# Substitutions in a minibinder against a nucleotidyl transferase domain protein

The target is a polymerase nucleotidyl transferase domain-containing protein from Alphaproteobacteria.

Target sequence: MAETATSDLLEKVLDTLRRSQSDLRREGIVHAAVFGSVARRQERPDSDIDLLVDVDQQASTIDLLDIIRLERLLSRELGRPVELTVRDRLKPAFRAGVEREAVRAY

Starting binder sequence: GYLIINQTVYISPEEIRVELLREGEEEPRVRIAPSSDAPALFRVLDRPKRQAPDITAEPVRLNGRDALRIRIRDVYPLQ

Predicted starting complex, target first:
């Protein structure tokens, strides 16, 4: 029996983040949420997955190469391009809207 | 309070070198990646919703070779 692909990408992403929580926290990602079209359940087949993360910058030294590596890891796990956005680096104009729609994994 | 993180990225034909220096530290942390990572690096820096950092880019000579030096300054609020 071929399993029909689930249409609930949001739940798949949340489950993946929750399963990866220990590893992501070890990297300095203390909170992770989904925002954008996936969080609104309006994604297209080619939509990226937008993740909002909080990073403990005092305890961790995450550089640009770390971001690229984590995006590649998560993109491979989820089968779609992942974009990591650090909450403190959001443009002010987008902050309220992103935070309003964000769905927390942890 | 504020935390200032400076990243200096050197892109050459052979490699990408990232030097990360936190305010108050004397020595940067250095990481090396293959130059083929440059498109992904620019993708991260050029995201529409991301607050643009203070960023400059300039050609440099590094060990007798042409490279691009990108300086990135990010300011984070302390909680």
């Amino acid at each position: 029996m071929a399993e029909t692909a689930t249409s609930d990408l949001l739940e798949k992403v949340l489950d993946t983040l929750r399963r990866s929580q220990s590893d992501l926290r070890r990297e300095g990602i203390v909170h992770a949420a989904v925002f954008g079209s996936v969080a609104r359940r309006q994604e297209r087949p080619d939509s990226d997955i937008d993740l909002l993360v909080d990073v403990d910058q005092q305890a961790s030294t995450i550089d640009l190469l770390d971001i690229i590596r984590l995006e590649r890891l998560l993109s491979r796990e989820l089968g779609r391009p992942v974009e990591l956005t650090v909450r403190d680096r959001l443009k002010p104009a987008f902050r309220a809207g992103v935070e309003r729609e964000a769905v927390r994994a942890y | 309070g504020y935390l200032i993180i400076n990243q200096t990225v050197y892109i050459s034909p052979e490699e990408i070198r990232v030097e990360l220096l936190r305010e108050g530290e004397e020595e940067p942390r250095v990481r090396i990646a293959p130059s083929s990572d440059a498109p992904a690096l620019f993708r991260v820096l050029d995201r529409p919703k991301r607050q643009a950092p203070d960023i400059t880019a300039e050609p440099v000579r590094l060990n007798g070779r042409d490279a691009l030096r990108i300086r990135i300054r990010d300011v984070y609020p302390l909680q």

All structures and binding effects here are computed estimates, and none has been tested by experiment.

## The strands facing target Q57 to D66

The first mutant of the starting template is R22->N/P77->N. Binder R22 hydrogen-bonds to the backbone of target Q57 and S60, while P77 has no steady contact. Predicted binding is greatly reduced. The mutant cannot be placed reliably on the target. Asparagine may be too short to replace arginine, or losing proline may loosen the binder's last strand.

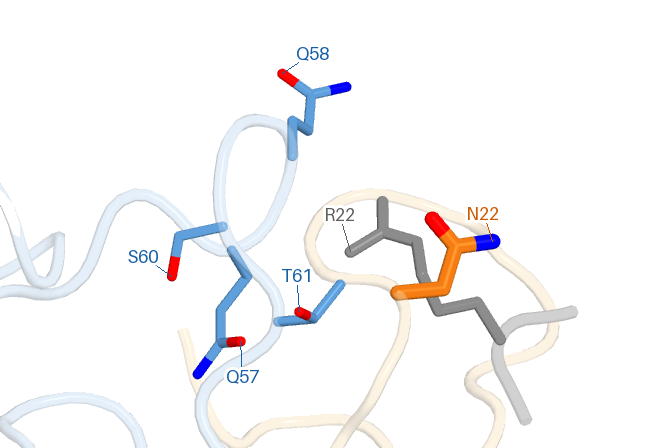
R22->N overlaid on the template's pose near target Q57, S60 and T61, with the old side chain gray, the new one orange and target residues blue. The close-ups each come from a single predicted structure, whose polar contacts are dashed; the description keeps to bonds found in a majority of the models.

L20->F/V75->P changes a leucine resting against target D63 and a valine whose backbone hydrogen-bonds to target R89. Predicted affinity decreases sharply. The binder shifts: F20 reaches target T61 as well as D63, but P75 loses its partner, and binder R22 and R29 lose bonds to the target backbone. Either the bulky ring or proline's restricted backbone could drive the shift.

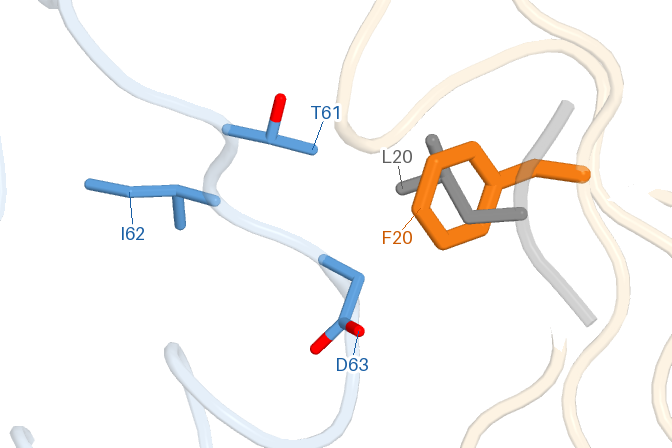
L20->F beside target T61, I62 and D63.

In L3->D/R43->M, the original leucine lies against target Q57 and the arginine has no steady partner. Predicted binding is weaker. D3 only grazes Q57, M43 makes no lasting contact, and binder Q51 no longer leans on target K91. A short, charged aspartate probably covers Q57 less well than leucine.

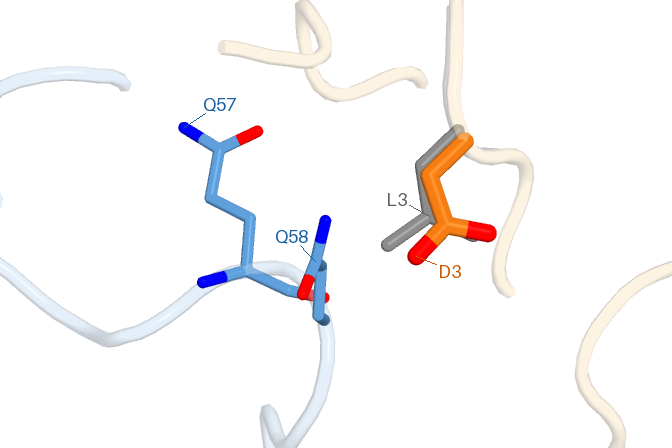
L3->D beside target Q57 and Q58.

R31->K/R50->W replaces two arginines. Binder R31 forms salt bridges with target D63 and D66 near the like-charged R69, and binder R50 sits close to target R89. Predicted binding is essentially unchanged, so the template stays. K31 keeps the bridges and W50 lies against target I67, T85 and R89, but binder R29 loses its own bridges. Gains and losses may cancel.

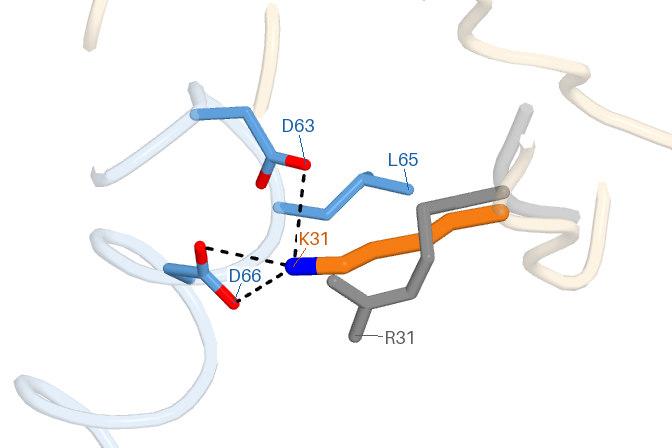
R31->K with target D63, L65 and D66.

## The binder helix and its neighbors

K49->R/R50->E again alters the arginine near target R89, together with a lysine that contacts target F35 and F94 and shares a backbone hydrogen bond with K91. Predicted binding is much weaker. No dependable pose emerges, so contacts cannot explain the result. Arginine's broad tip may fit poorly beside the aromatic rings, but the substitutions are not separated.

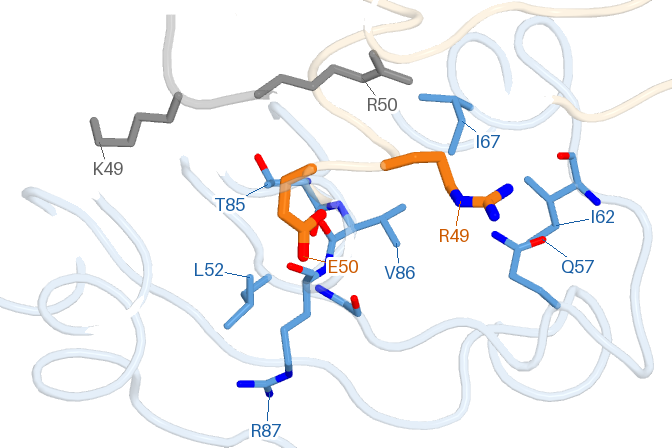
K49->R/R50->E overlaid on the template's pose, with target residues including I62, I67, T85 and R87.

Next is R29->D/I32->A/A40->I/R47->Q. Binder R29 hydrogen-bonds to target T61 and pairs with D63 and D66, I32 grazes target L65, A40 meets target I68, and R47 pairs with target E71 and E83. Predicted affinity falls steeply, and the binder's placement becomes uncertain. Removing positive charge from both acidic patches, while adding an acid at one, is a plausible cause.

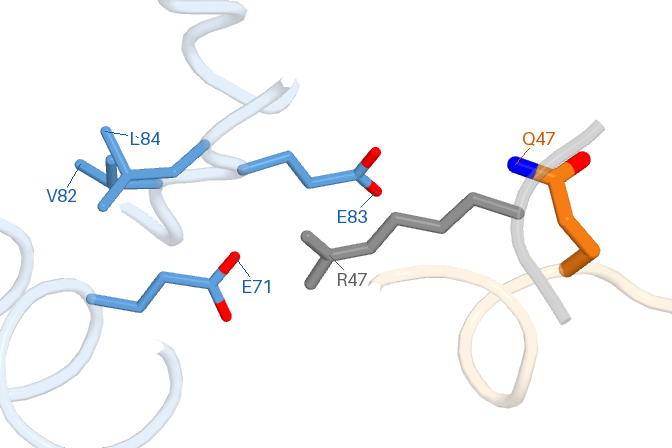
R47->Q overlaid on the template's pose near target E71, E83 and L84.

L20->E/A40->Y changes the residues lying against target D63 and I68, respectively. Predicted binding is reduced. Y40 contacts target I68 and R72, but E20 has no steady partner, and binder Q7 and R29 lose bonds to the target backbone. Repulsion between E20 and target D63 may outweigh anything the tyrosine adds.

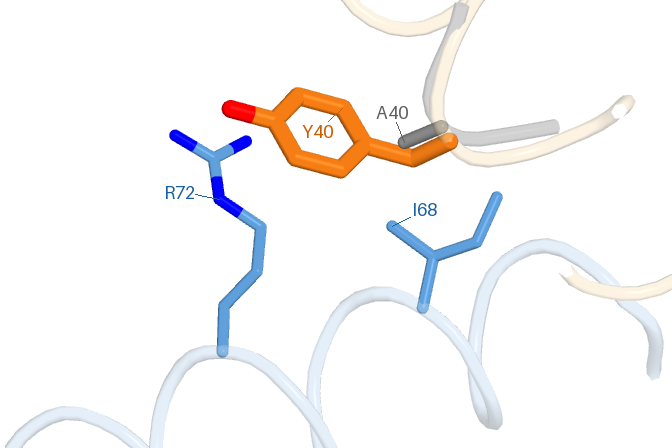
A40->Y beside target I68 and R72.

I4->T/L41->A/P48->Q/R50->E mostly concerns the helix. Binder I4 has no steady contact, L41 brushes target I68, the P48 backbone hydrogen-bonds to target K91, and R50 lies near target R89. Predicted binding is improved, and this mutant becomes the template. The new residues touch the target lightly at most, but binder V9 now meets target L64, and binder V18 and R31 settle against target D63, although some salt bridges are lost. Relief of repulsion from target R89 may help. Since R50->E also appears in the unfavorable K49->R/R50->E, it does not guarantee a gain.

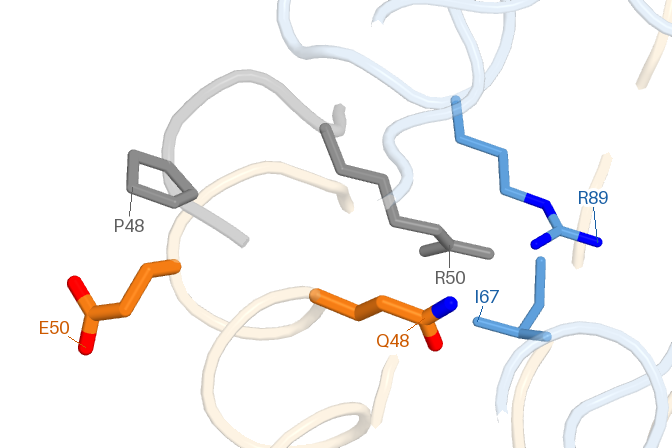
P48->Q/R50->E near target I67 and R89, with the earlier binder overlaid on the mutant's pose.

## The helix ends and the loop near target R89

In D37->E/P53->A, the aspartate forms a salt bridge with target R72, and the proline skims target R89 and K91. A large decrease in predicted affinity follows, with no trustworthy pose to inspect. Glutamate keeps the charge, so its extra length may be the difficulty, though the loop substitution could also contribute.

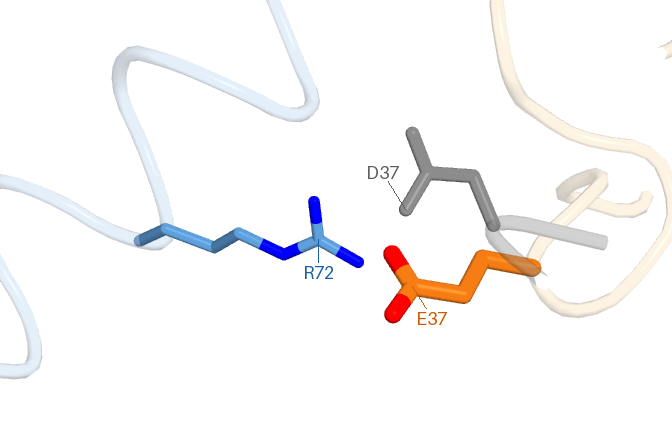
D37->E overlaid on the template's pose beside target R72.

Q51->I/D74->F makes two polar positions hydrophobic. Binder Q51 contacts target L90 and F94 and shares a backbone hydrogen bond with K91, while binder D74 forms a salt bridge with target R89. Predicted binding is far weaker, and the complex is poorly defined. Phenylalanine cannot keep the salt bridge, and branched isoleucine may strain the helix end. Either could account for the loss.

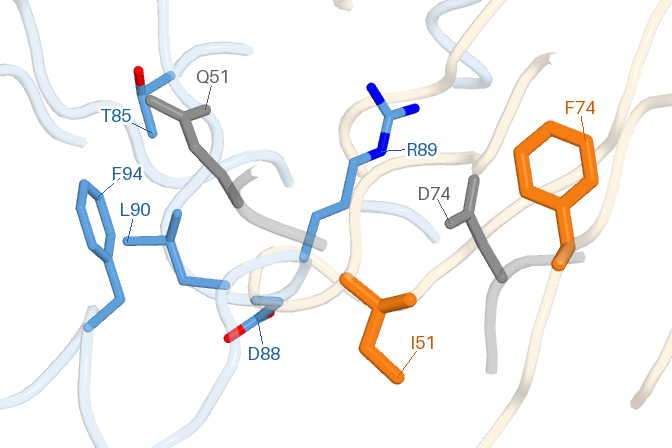
Q51->I/D74->F overlaid on the template's pose near target T85, R89, L90 and F94.

A52->G/P53->A changes adjacent loop residues: the alanine rests on target R89, and the proline lightly touches R89 and K91. Predicted affinity increases, and both substitutions enter the template. A53 now lies against target R89 and makes a backbone-to-backbone hydrogen bond with it. Binder Q51 gains a bond to target T85, and binder R47 recovers its bridge to target E83. Removing proline frees a backbone NH, and glycine may let the loop turn to use it. The earlier loss with D37->E/P53->A now points more toward D37->E, unless A53 needs the neighboring glycine.

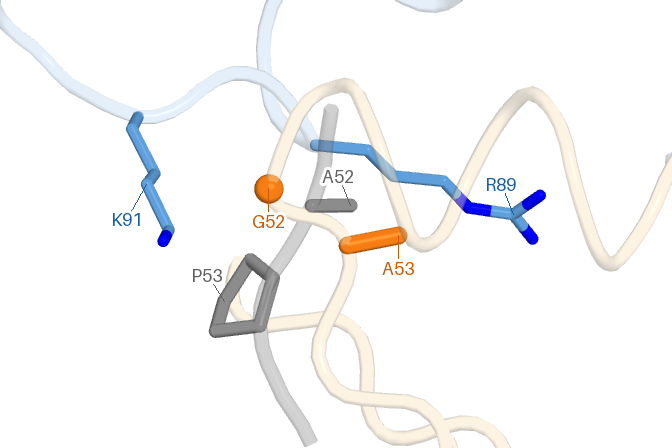
A52->G/P53->A beside target R89 and K91.

## The acidic patches and target L64

R47->K/Y76->F is a conservative pair. Binder R47 bridges to target E71 and E83 and hydrogen-bonds to the L84 backbone, and binder Y76 contacts target Q57 and D88. Predicted binding stays about the same, and the template is kept. K47 pairs with target D50 and E83, while F76 retains Q57. This acidic patch appears to accept either positive side chain.

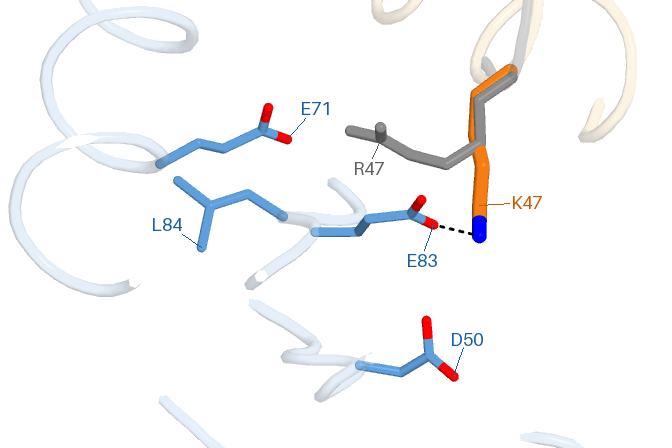
R47->K among target D50, E71, E83 and L84.

R29->I/D74->E replaces an arginine bonded to target T61 and D63 and lengthens the acid paired with target R89. There is little change in predicted affinity, and neither substitution is adopted. I29 has no steady contact, E74 keeps the salt bridge, and binder Y76 gains a hydrogen bond to R89 as binder Q48 and A53 lose theirs. R29 seems dispensable here, unless E74 compensates.

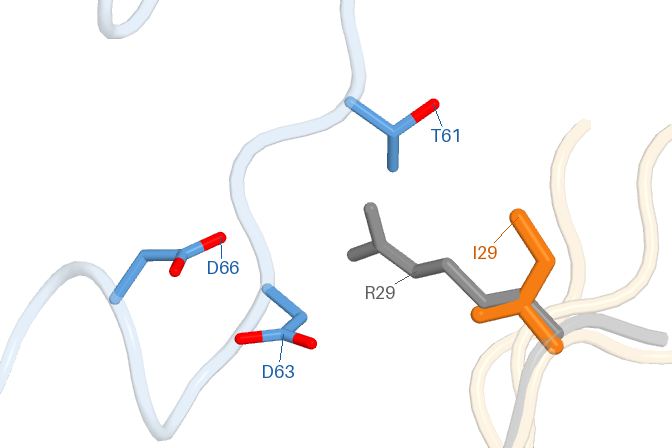
R29->I near target T61, D63 and D66.

V18->I/R29->I/G52->A/I70->V changes the same arginine in different company. Binder V18 sits against target D63 and L65, G52 skims target R89 and K91, and I70 has no steady contact. Predicted binding is greatly reduced, leaving no reliable pose. Because R29->I is tolerated in the preceding mutant, crowding at position 18, a stiffer loop or altered internal packing are likelier explanations.

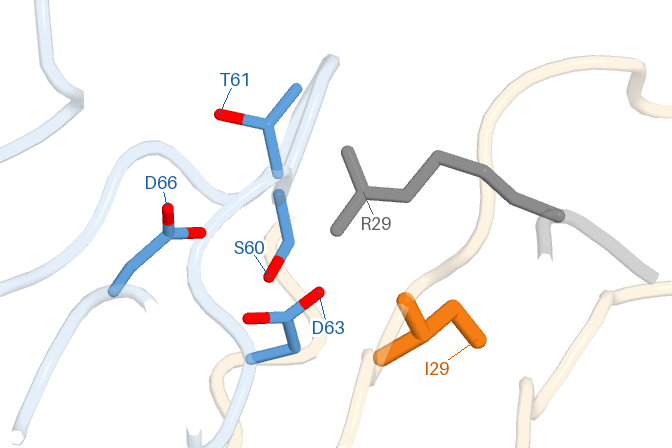
R29->I overlaid on the template's pose near target S60, T61, D63 and D66.

V18->H/A41->L/I72->W/P77->T revisits the valine against target D63 and L65. Binder A41 brushes target L64 and I68, I72 brushes target R89, and P77 has no steady partner. Predicted affinity decreases. H18 keeps the valine's contacts, and L41 and W72 both meet target L64, but binder V9 loses its contact with L64 and binder Q7 its hydrogen bond there. The larger side chains may displace better interactions.

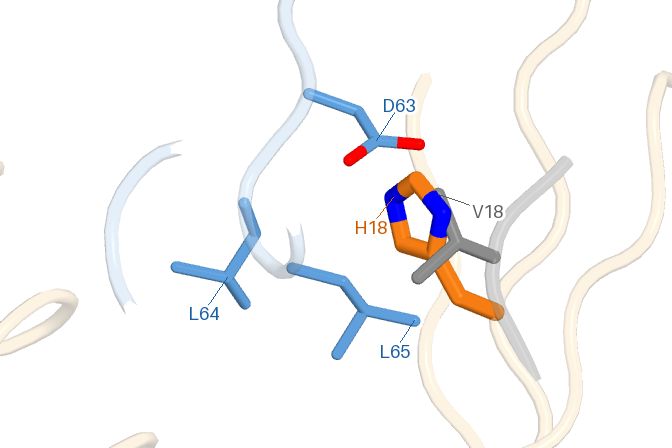
V18->H beside target D63, L64 and L65.

In L3->H/L20->I/R31->Q/G52->I, the original L3 contacts target Q57, L20 contacts target D63, R31 bridges to target D63 and D66, and G52 skims target R89 and K91. Predicted binding is about level with the template, which stays. H3 loses contact, I20 meets target T61 and D63, Q31 hydrogen-bonds to D63, and I52 rests on target R89. New contacts may offset the lost bridges, and glycine is evidently not essential at position 52.

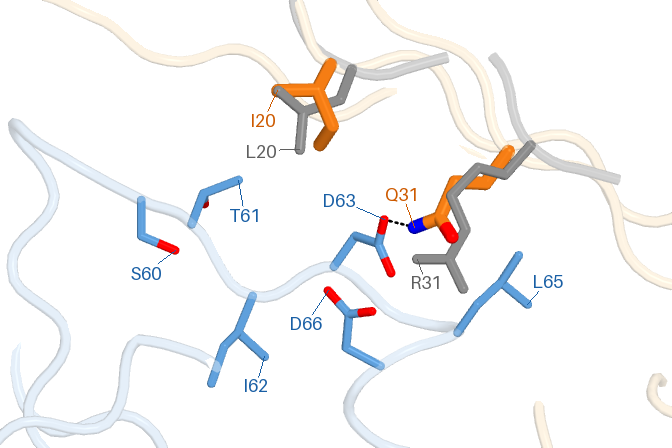
L20->I/R31->Q with target residues including T61, D63, L65 and D66.

## The whole interface

The best design carries I4->T/L41->A/P48->Q/R50->E/A52->G/P53->A. Its predicted binding is much stronger than that of the starting binder, and its interface is modeled with confidence.

Final binder sequence: GYLTINQTVYISPEEIRVELLREGEEEPRVRIAPSSDAPAAFRVLDRQKEQGADITAEPVRLNGRDALRIRIRDVYPLQ

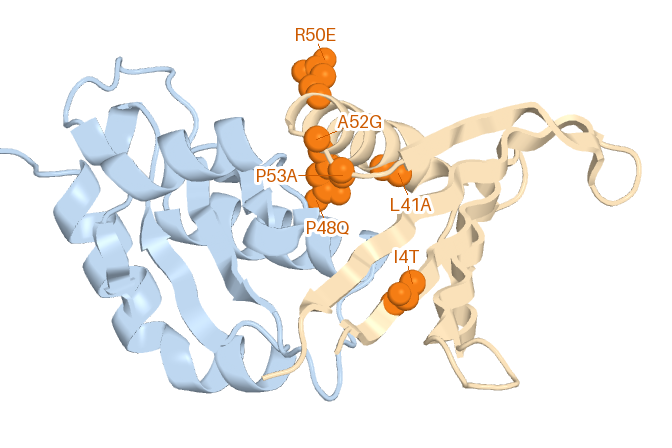
The final complex, with the target pale blue, the binder pale orange and side chains that differ from the start as orange spheres.

The predictions favor small to medium nonpolar side chains over target L64, L65, I67 and I68, supplied by binder V9, V18, A33, A40, V44 and L45. Complementary charges surround this patch: binder R31 faces target D63 and D66, R47 faces target E71 and E83, D37 faces target R72, and D74 faces target R89. In the combinations tried, lysine serves at binder position 31 or 47, glutamine at 31, isoleucine at 29 and glutamate at 74.

Along target T85 to K91, the models favor hydrogen bonds from binder Q48, Q51 and a proline-free backbone at position 53. They disfavor mutants that put acids at binder position 3, 20 or 29, crowd target L64, or make binder positions 51 and 74 hydrophobic together. Even the charge-preserving D37->E and K49->R deserve caution. Every mutant combines substitutions, so these preferences at single positions remain inferences.